Scientist: What is the target?

Colleague: It is translation initiation factor eIF-1A from the archaeon Methanosarcina sp. KYL-1, and the binder is a nanobody. Every structure and binding outcome here comes from computation, with nothing measured in an assay.

Scientist: The target sequence is MRKKRAGSTKSANSAEIPEATRVRTPRRERNEVLATVSSLLGSKRVTLQCMDGIVRMGRIPGSNNKKMWIREGDIVIATPWEIQDTKADVIWKYTRPQIEWLERKGYLK

The starting nanobody, numbered sequentially along its chain, is EVQLVESGGGLVQTGDSLRLSCAASGSISSIDYMAWFRQAPGKQRELVARVSGSGTAEYADFAKVRFTISRDTAKQTVYLQMSSLRPEDTAVYYCAVGDGPRAYWGQGTQVTVSS

Computed backbone of the complex, before any changes:
Amino acid sequence: MRKKRAGSTKSANSAEIPEATRVRTPRRERNEVLATVSSLLGSKRVTLQCMDGIVRMGRIPGSNNKKMWIREGDIVIATPWEIQDTKADVIWKYTRPQIEWLERKGYLK
Amino acid sequence: EVQLVESGGGLVQTGDSLRLSCAASGSISSIDYMAWFRQAPGKQRELVARVSGSGTAEYADFAKVRFTISRDTAKQTVYLQMSSLRPEDTAVYYCAVGDGPRAYWGQGTQVTVSS
């Protein structure tokens, strides 16, 4: 026998996310790239190992994410700067379930 | 809303000097870089030089010795002093202003260096 509840969910593990339809991928038309955070530089700056092979300094814009707390080893989406390609803005940080999804789908190979 | 006005191009002879200028106006929230690019016929647009908001300049290899980028912060103007010009420098020169990932581009000014 199963319970039916709409809108009164509680105590469920809120870290579990439906995996197939909610994982953002980089949009090539917006010049977005996947990257790994390799070091923290302070003052909302990080070093990015980008999947296009370029190491960039990443800026974390305050207006883009109010609570984007980046750690070494995090996977992110970055947008390289048009007239300074060694810099980028970090625009998205993945959760652990989303990283597992990316690995399974081959985005991190 | 953002306007870039380039000037200083023209026809010169090999060995001549030329100074390009570009004034930025309008509603620019920040200027992270000001830069010069060039595009010769049949080639891709390439960086010539850029200068950061802090004043640090970076140059393409072909420009390091012969060209100097500078800026006048009060006028929001960037300059390119070009010396010892060669026919290979013939191109349309574009001013660019960077606001993070986004850039604004001028219309370009032609520089033609004859033998």

Where does it sit?

Colleague: On the target's strand residues Arg59, Thr79, Pro80, Lys87 and Asp89, and its loop residues Trp81, Glu82, Ile83 and Gln84. All three of the nanobody's CDR loops take part, while its framework residues Phe37 and Trp105 lie against the target's Ile83.

Scientist: With the starting design as the reference, what does the substitution R50H in CDR2 do?

Colleague: It is predicted to impair binding. The binder's Arg50 rests against the target's Gln84 and hydrogen-bonds to it, whereas the mutant has no reliable pose. Histidine is shorter and mostly uncharged, so it may be unable to do the same job.

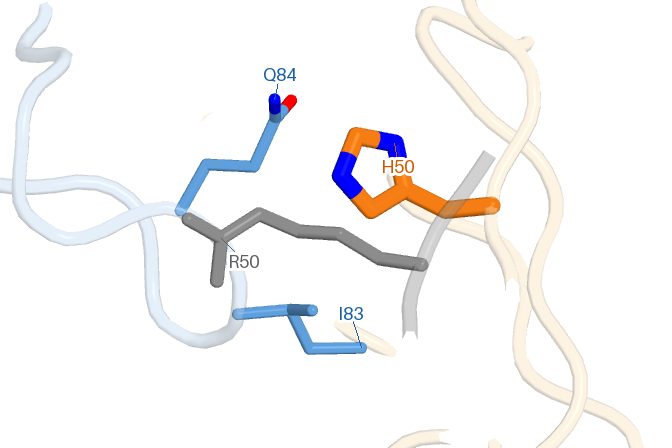
R50H beside the target's Ile83 and Gln84, with the old side chain gray, the new one orange and target residues blue. Dashes in these pictures mark polar contacts in a single prediction; the text goes by what most predictions agree on, which may be fewer bonds.

Scientist: How about G98S, in CDR3?

Colleague: The modelled interface is about as good as before. The binder's Gly98 only grazes the target's Ile83; serine packs against it, and the binder's Ala35 now does too. There seems to be room for a small side chain, but without a clear gain the reference keeps glycine.

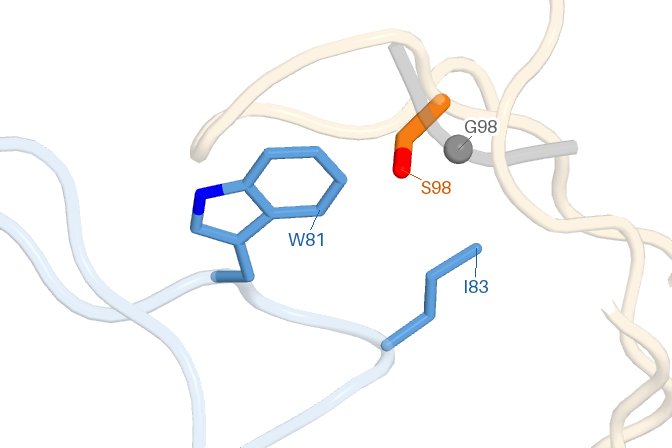
G98S with the target's Trp81 and Ile83.

Scientist: What happens with R50Q?

Colleague: That is expected to reduce affinity sharply, and the mutant cannot be placed with confidence. Glutamine can donate hydrogen bonds, but it lacks arginine's reach and charge, either of which could matter beside the target's Gln84.

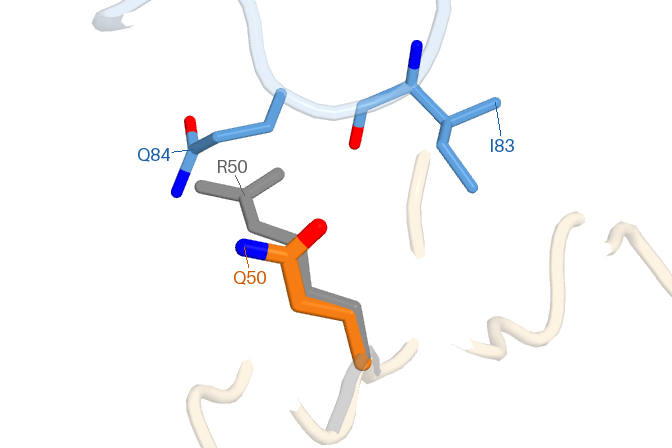
R50Q laid onto the reference pose, with the target's Ile83 and Gln84.

Scientist: And G98M?

Colleague: The modelled interface deteriorates greatly. Glycine's light touch on the target's Ile83 gives way to an uncertain pose. Methionine would ordinarily suit an isoleucine neighbor, so I infer that a space that accepts serine is too tight for it.

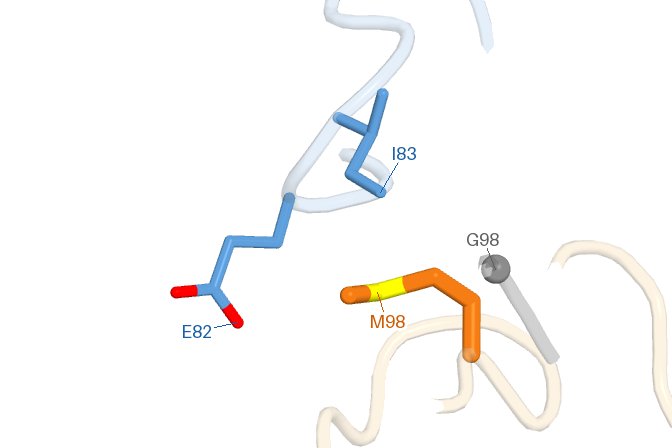
G98M with the target's Glu82 and Ile83.

Scientist: What about P101S, also in CDR3?

Colleague: Predicted binding is essentially unchanged. The binder's Pro101 lies against the target's Thr79, Trp81 and Asp89, and its backbone hydrogen-bonds to that of Glu82. Serine still packs on Thr79 and Asp89, and adds hydrogen bonds to Asp89 through its backbone and side chain. However, it gives up Trp81 and Glu82, and the binder's Trp105 also loses its hydrogen bond to Glu82. The trade looks even, and proline stays.

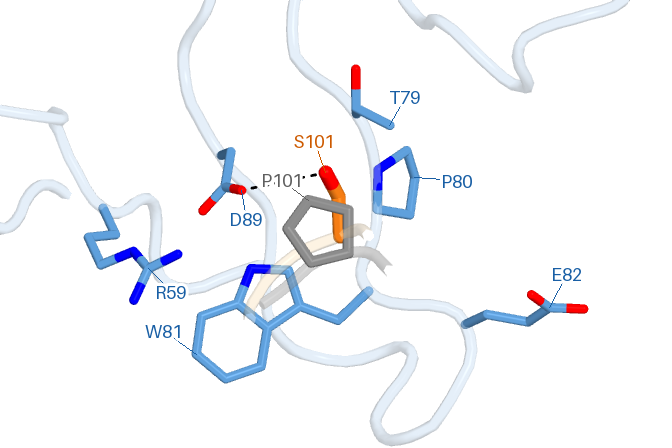
P101S with the target's Arg59, Thr79, Pro80, Trp81, Glu82 and Asp89.

Scientist: How does R50S fare?

Colleague: It is predicted to impair binding severely, leaving no trustworthy pose. Serine is polar, but probably far too short to replace arginine's packing and hydrogen bonding at the target's Gln84.

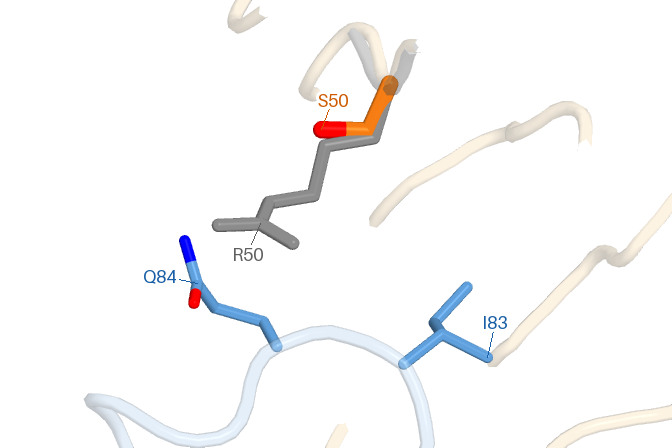
R50S laid onto the reference pose, with the target's Ile83 and Gln84.

Scientist: What does G100L do in CDR3?

Colleague: Expect a large reduction in affinity. The binder's Gly100 just brushes the target's Arg59, Trp81 and Glu82, and with leucine the placement becomes unreliable. The bulk may not fit, or the loop may need a backbone shape that glycine adopts more easily.

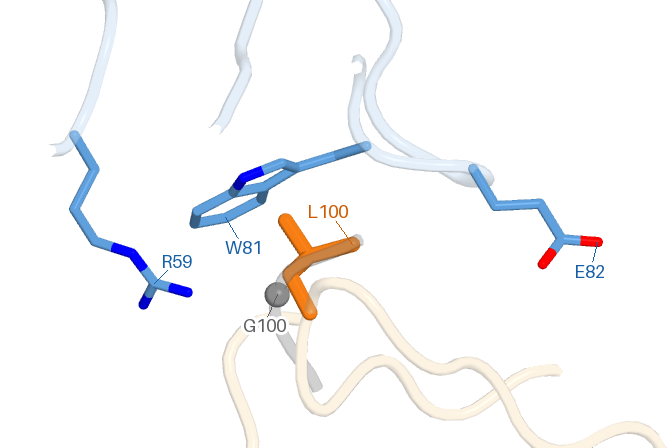
G100L laid onto the reference pose, with the target's Arg59, Trp81 and Glu82.

Scientist: And A103N, further along that loop?

Colleague: Here the modelled interface deteriorates badly. The binder's Ala103 sits against the target's Glu82 and hydrogen-bonds to it through the backbone. Asparagine could in principle make the same bond, yet it yields no dependable pose, which suggests that its larger, polar side chain disturbs a close approach.

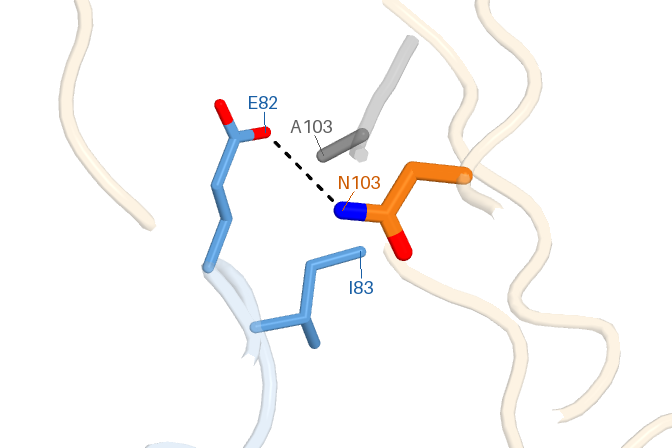
A103N with the target's Glu82 and Ile83.

Scientist: In CDR1, what comes of D32L?

Colleague: The substitution is expected to reduce affinity. The binder's Asp32 forms a salt bridge with the target's Arg59 and touches Trp81, while the mutant's pose is uncertain. Leucine might suit the tryptophan, but it removes a negative charge near the arginine, a plausible cost.

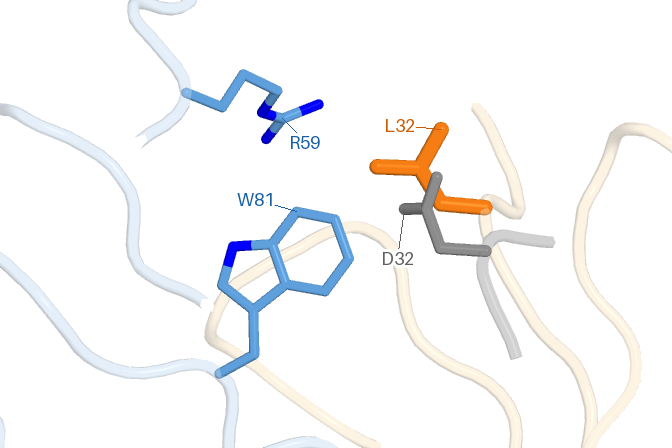
D32L with the target's Arg59 and Trp81.

Scientist: What about its neighbor, with Y33F?

Colleague: Binding is predicted to be strongly impaired. The binder's Tyr33 packs against the target's Trp81, Ile83 and Gln84, and hydrogen-bonds to Gln84 and Lys87. Phenylalanine lacks only the hydroxyl, yet gives no convincing pose, so the ring alone appears insufficient.

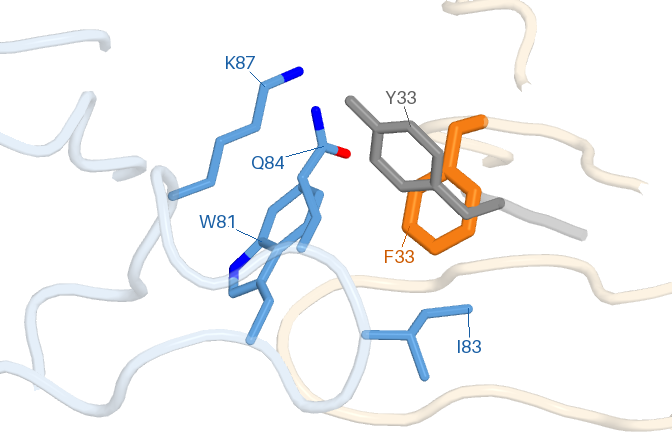
Y33F with the target's Trp81, Ile83, Gln84 and Lys87.

Scientist: How does D32N compare with the reference?

Colleague: Its modelled interface deteriorates markedly, with no well-defined pose. Asparagine has nearly the shape of aspartate but cannot form a salt bridge with the target's Arg59. As with leucine, the missing charge is the likely problem.

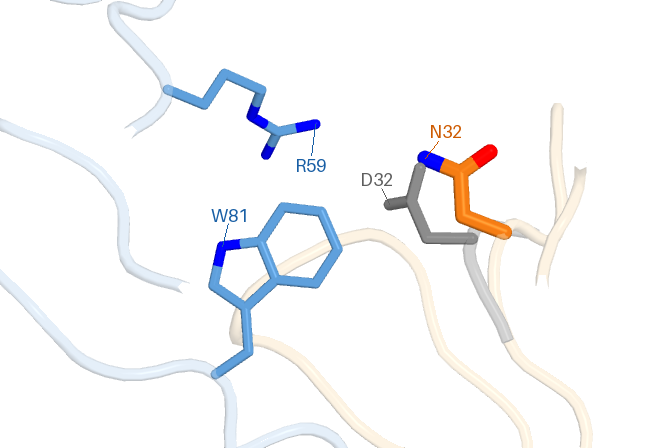
D32N laid onto the reference pose, with the target's Arg59 and Trp81.

Scientist: Back in CDR3, what does P101L do?

Colleague: It is expected to reduce affinity substantially. Proline's fit against the target's Thr79, Trp81 and Asp89 is replaced by a doubtful pose. Since serine is tolerated, leucine's size seems a likelier cause than the loss of proline's rigid ring.

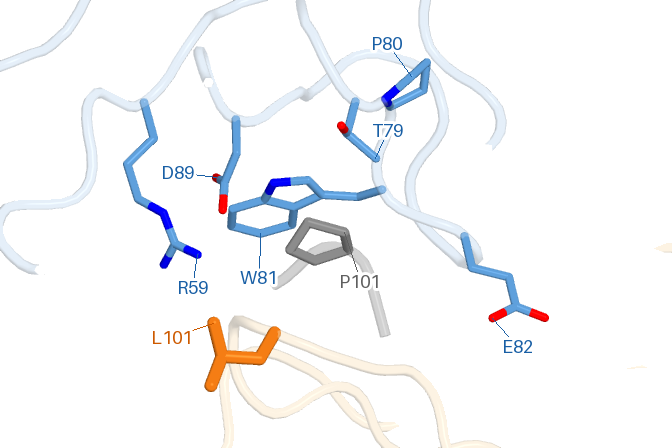
P101L laid onto the reference pose, with the target's Arg59, Thr79, Pro80, Trp81, Glu82 and Asp89.

Scientist: And P101Y?

Colleague: This too is predicted to impair binding greatly, and the mutant has no settled placement. Tyrosine offers a hydroxyl, as serine does, but on a large ring that probably cannot fit where proline meets the target's Thr79 and Asp89.

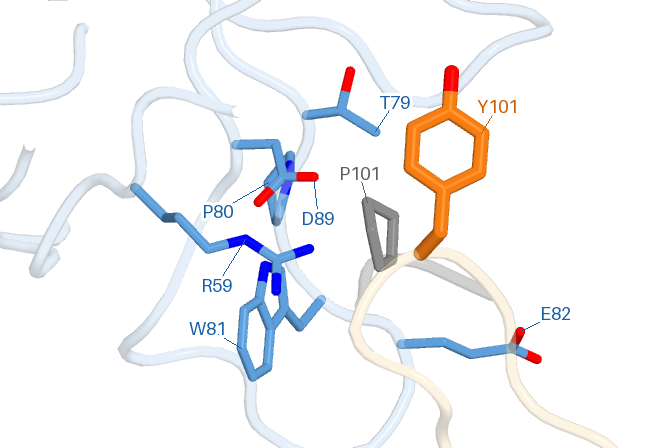
P101Y laid onto the reference pose, with the target's Arg59, Thr79, Pro80, Trp81, Glu82 and Asp89.

Scientist: What is the result of R50K?

Colleague: The modelled interface deteriorates steeply, again without a reliable pose. Lysine keeps the positive charge and much of the length. Taken with histidine, glutamine and serine, this suggests that the contact with the target's Gln84 depends on arginine's flat guanidinium group, which can both pack and donate hydrogen bonds.

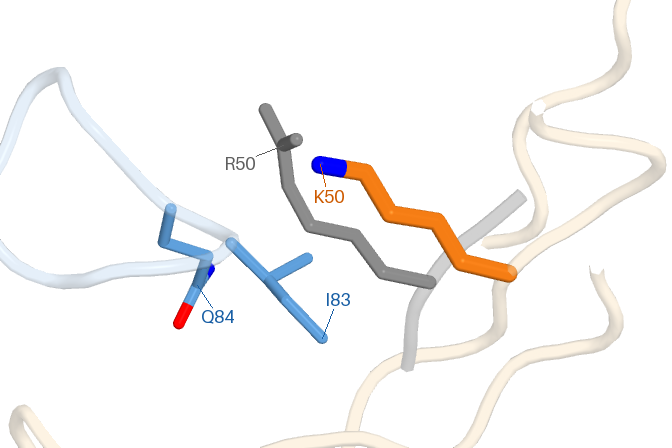
R50K with the target's Ile83 and Gln84.

Scientist: How about D32E?

Colleague: It is predicted to improve binding, and this mutant becomes the reference. The binder's Glu32 still touches the target's Trp81, but the salt bridge to Arg59 is gone. Elsewhere, the binder's Arg50 and Ala103 gain packing on the target's Ile83, while Ala103 stops packing on Glu82 and Trp105 on Ile83.

Those exchanges don't clearly explain the gain. Given the results for leucine and asparagine, I infer that a negative charge helps here even without a direct salt bridge.

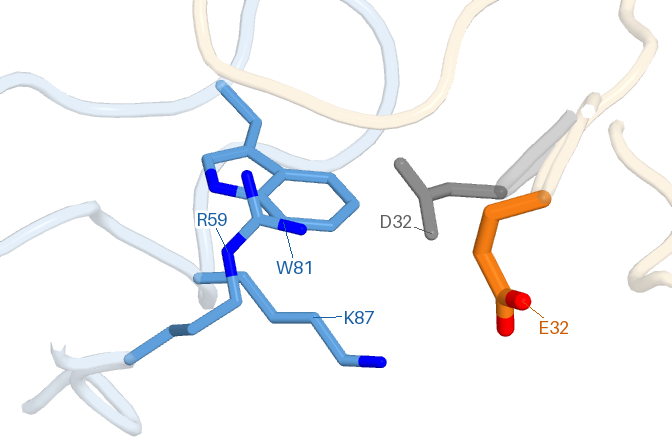
D32E with the target's Arg59, Trp81 and Lys87.

Scientist: With Glu32 in place, what does Y33F do?

Colleague: It is expected to reduce affinity by a wide margin. In this reference, the binder's Tyr33 packs on the target's Trp81, Ile83 and Gln84 and hydrogen-bonds to Lys87. Phenylalanine keeps only the packing on Trp81 and Ile83. The binder's Arg50 and Glu58 also lose their hydrogen bonds to Gln84, and Arg50 comes away from Ile83.

The binder's Glu32 gains a salt bridge to the target's Arg59, and Ala103 packs on Glu82 again, but that evidently doesn't compensate. The hydroxyl may help organize the polar contacts around Gln84 and Lys87, and tyrosine stays.

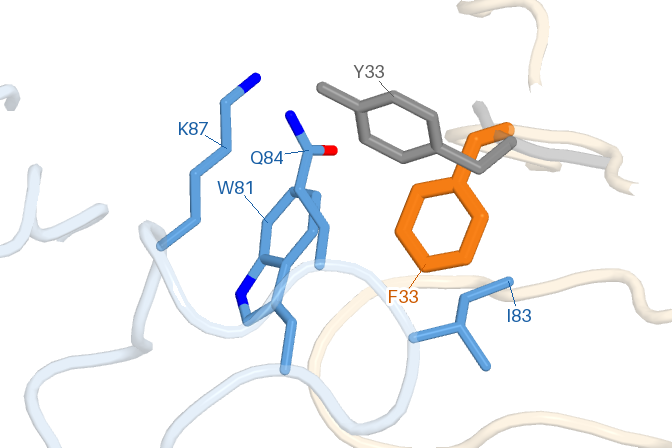
Y33F in the Glu32 background, with the target's Trp81, Ile83, Gln84 and Lys87.

Scientist: And D99N, in CDR3?

Colleague: The modelled interface improves, so the substitution joins the reference. The binder's residue 99 makes a backbone hydrogen bond to the target's Arg59 as either aspartate or asparagine. The side chain loses its charge at nearly constant size, but the contacts don't reveal why that helps.

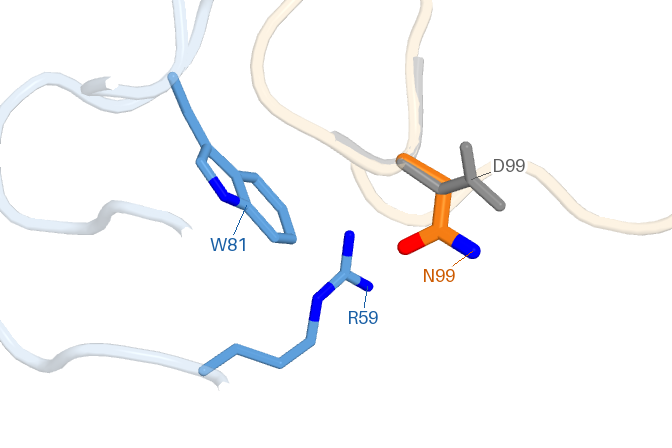
D99N with the target's Arg59 and Trp81.

Scientist: Which design is best overall?

Colleague: The one carrying D32E and D99N. It is predicted to bind far better than the starting design, though confidence in its interface is only moderate. Its sequence is EVQLVESGGGLVQTGDSLRLSCAASGSISSIEYMAWFRQAPGKQRELVARVSGSGTAEYADFAKVRFTISRDTAKQTVYLQMSSLRPEDTAVYYCAVGNGPRAYWGQGTQVTVSS

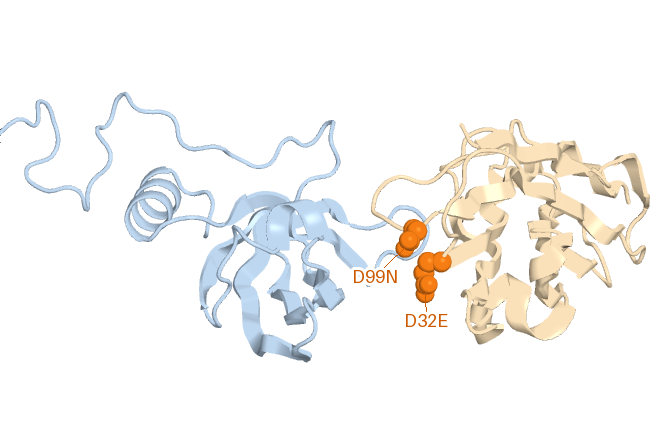
The whole final complex, with the target pale blue, the binder pale orange and the side chains changed by D32E and D99N as orange spheres.

Scientist: So what does this target want from a binder?

Colleague: The predictions favor a close fit around the target's loop from Trp81 to Gln84. The binder's Tyr33 lies against that loop and hydrogen-bonds to Lys87, while Arg50 and Glu58 hydrogen-bond to Gln84. Its Phe37, Arg50, Ala96 and Ala103 pack around the target's Ile83. Hydrogen bonds to the target's Glu82 come from the binder's Trp105 and the backbones of Pro101 and Ala103.

On the binder, they favor tyrosine at 33, arginine at 50, an acid at 32, preferably glutamate, and asparagine over aspartate at 99. Small residues suit the CDR3 contact points: glycine or serine at 98, glycine at 100, proline or serine at 101, and alanine at 103. The changes to avoid are adding bulk at those points, neutralizing position 32, removing Tyr33's hydroxyl and replacing Arg50, even with lysine.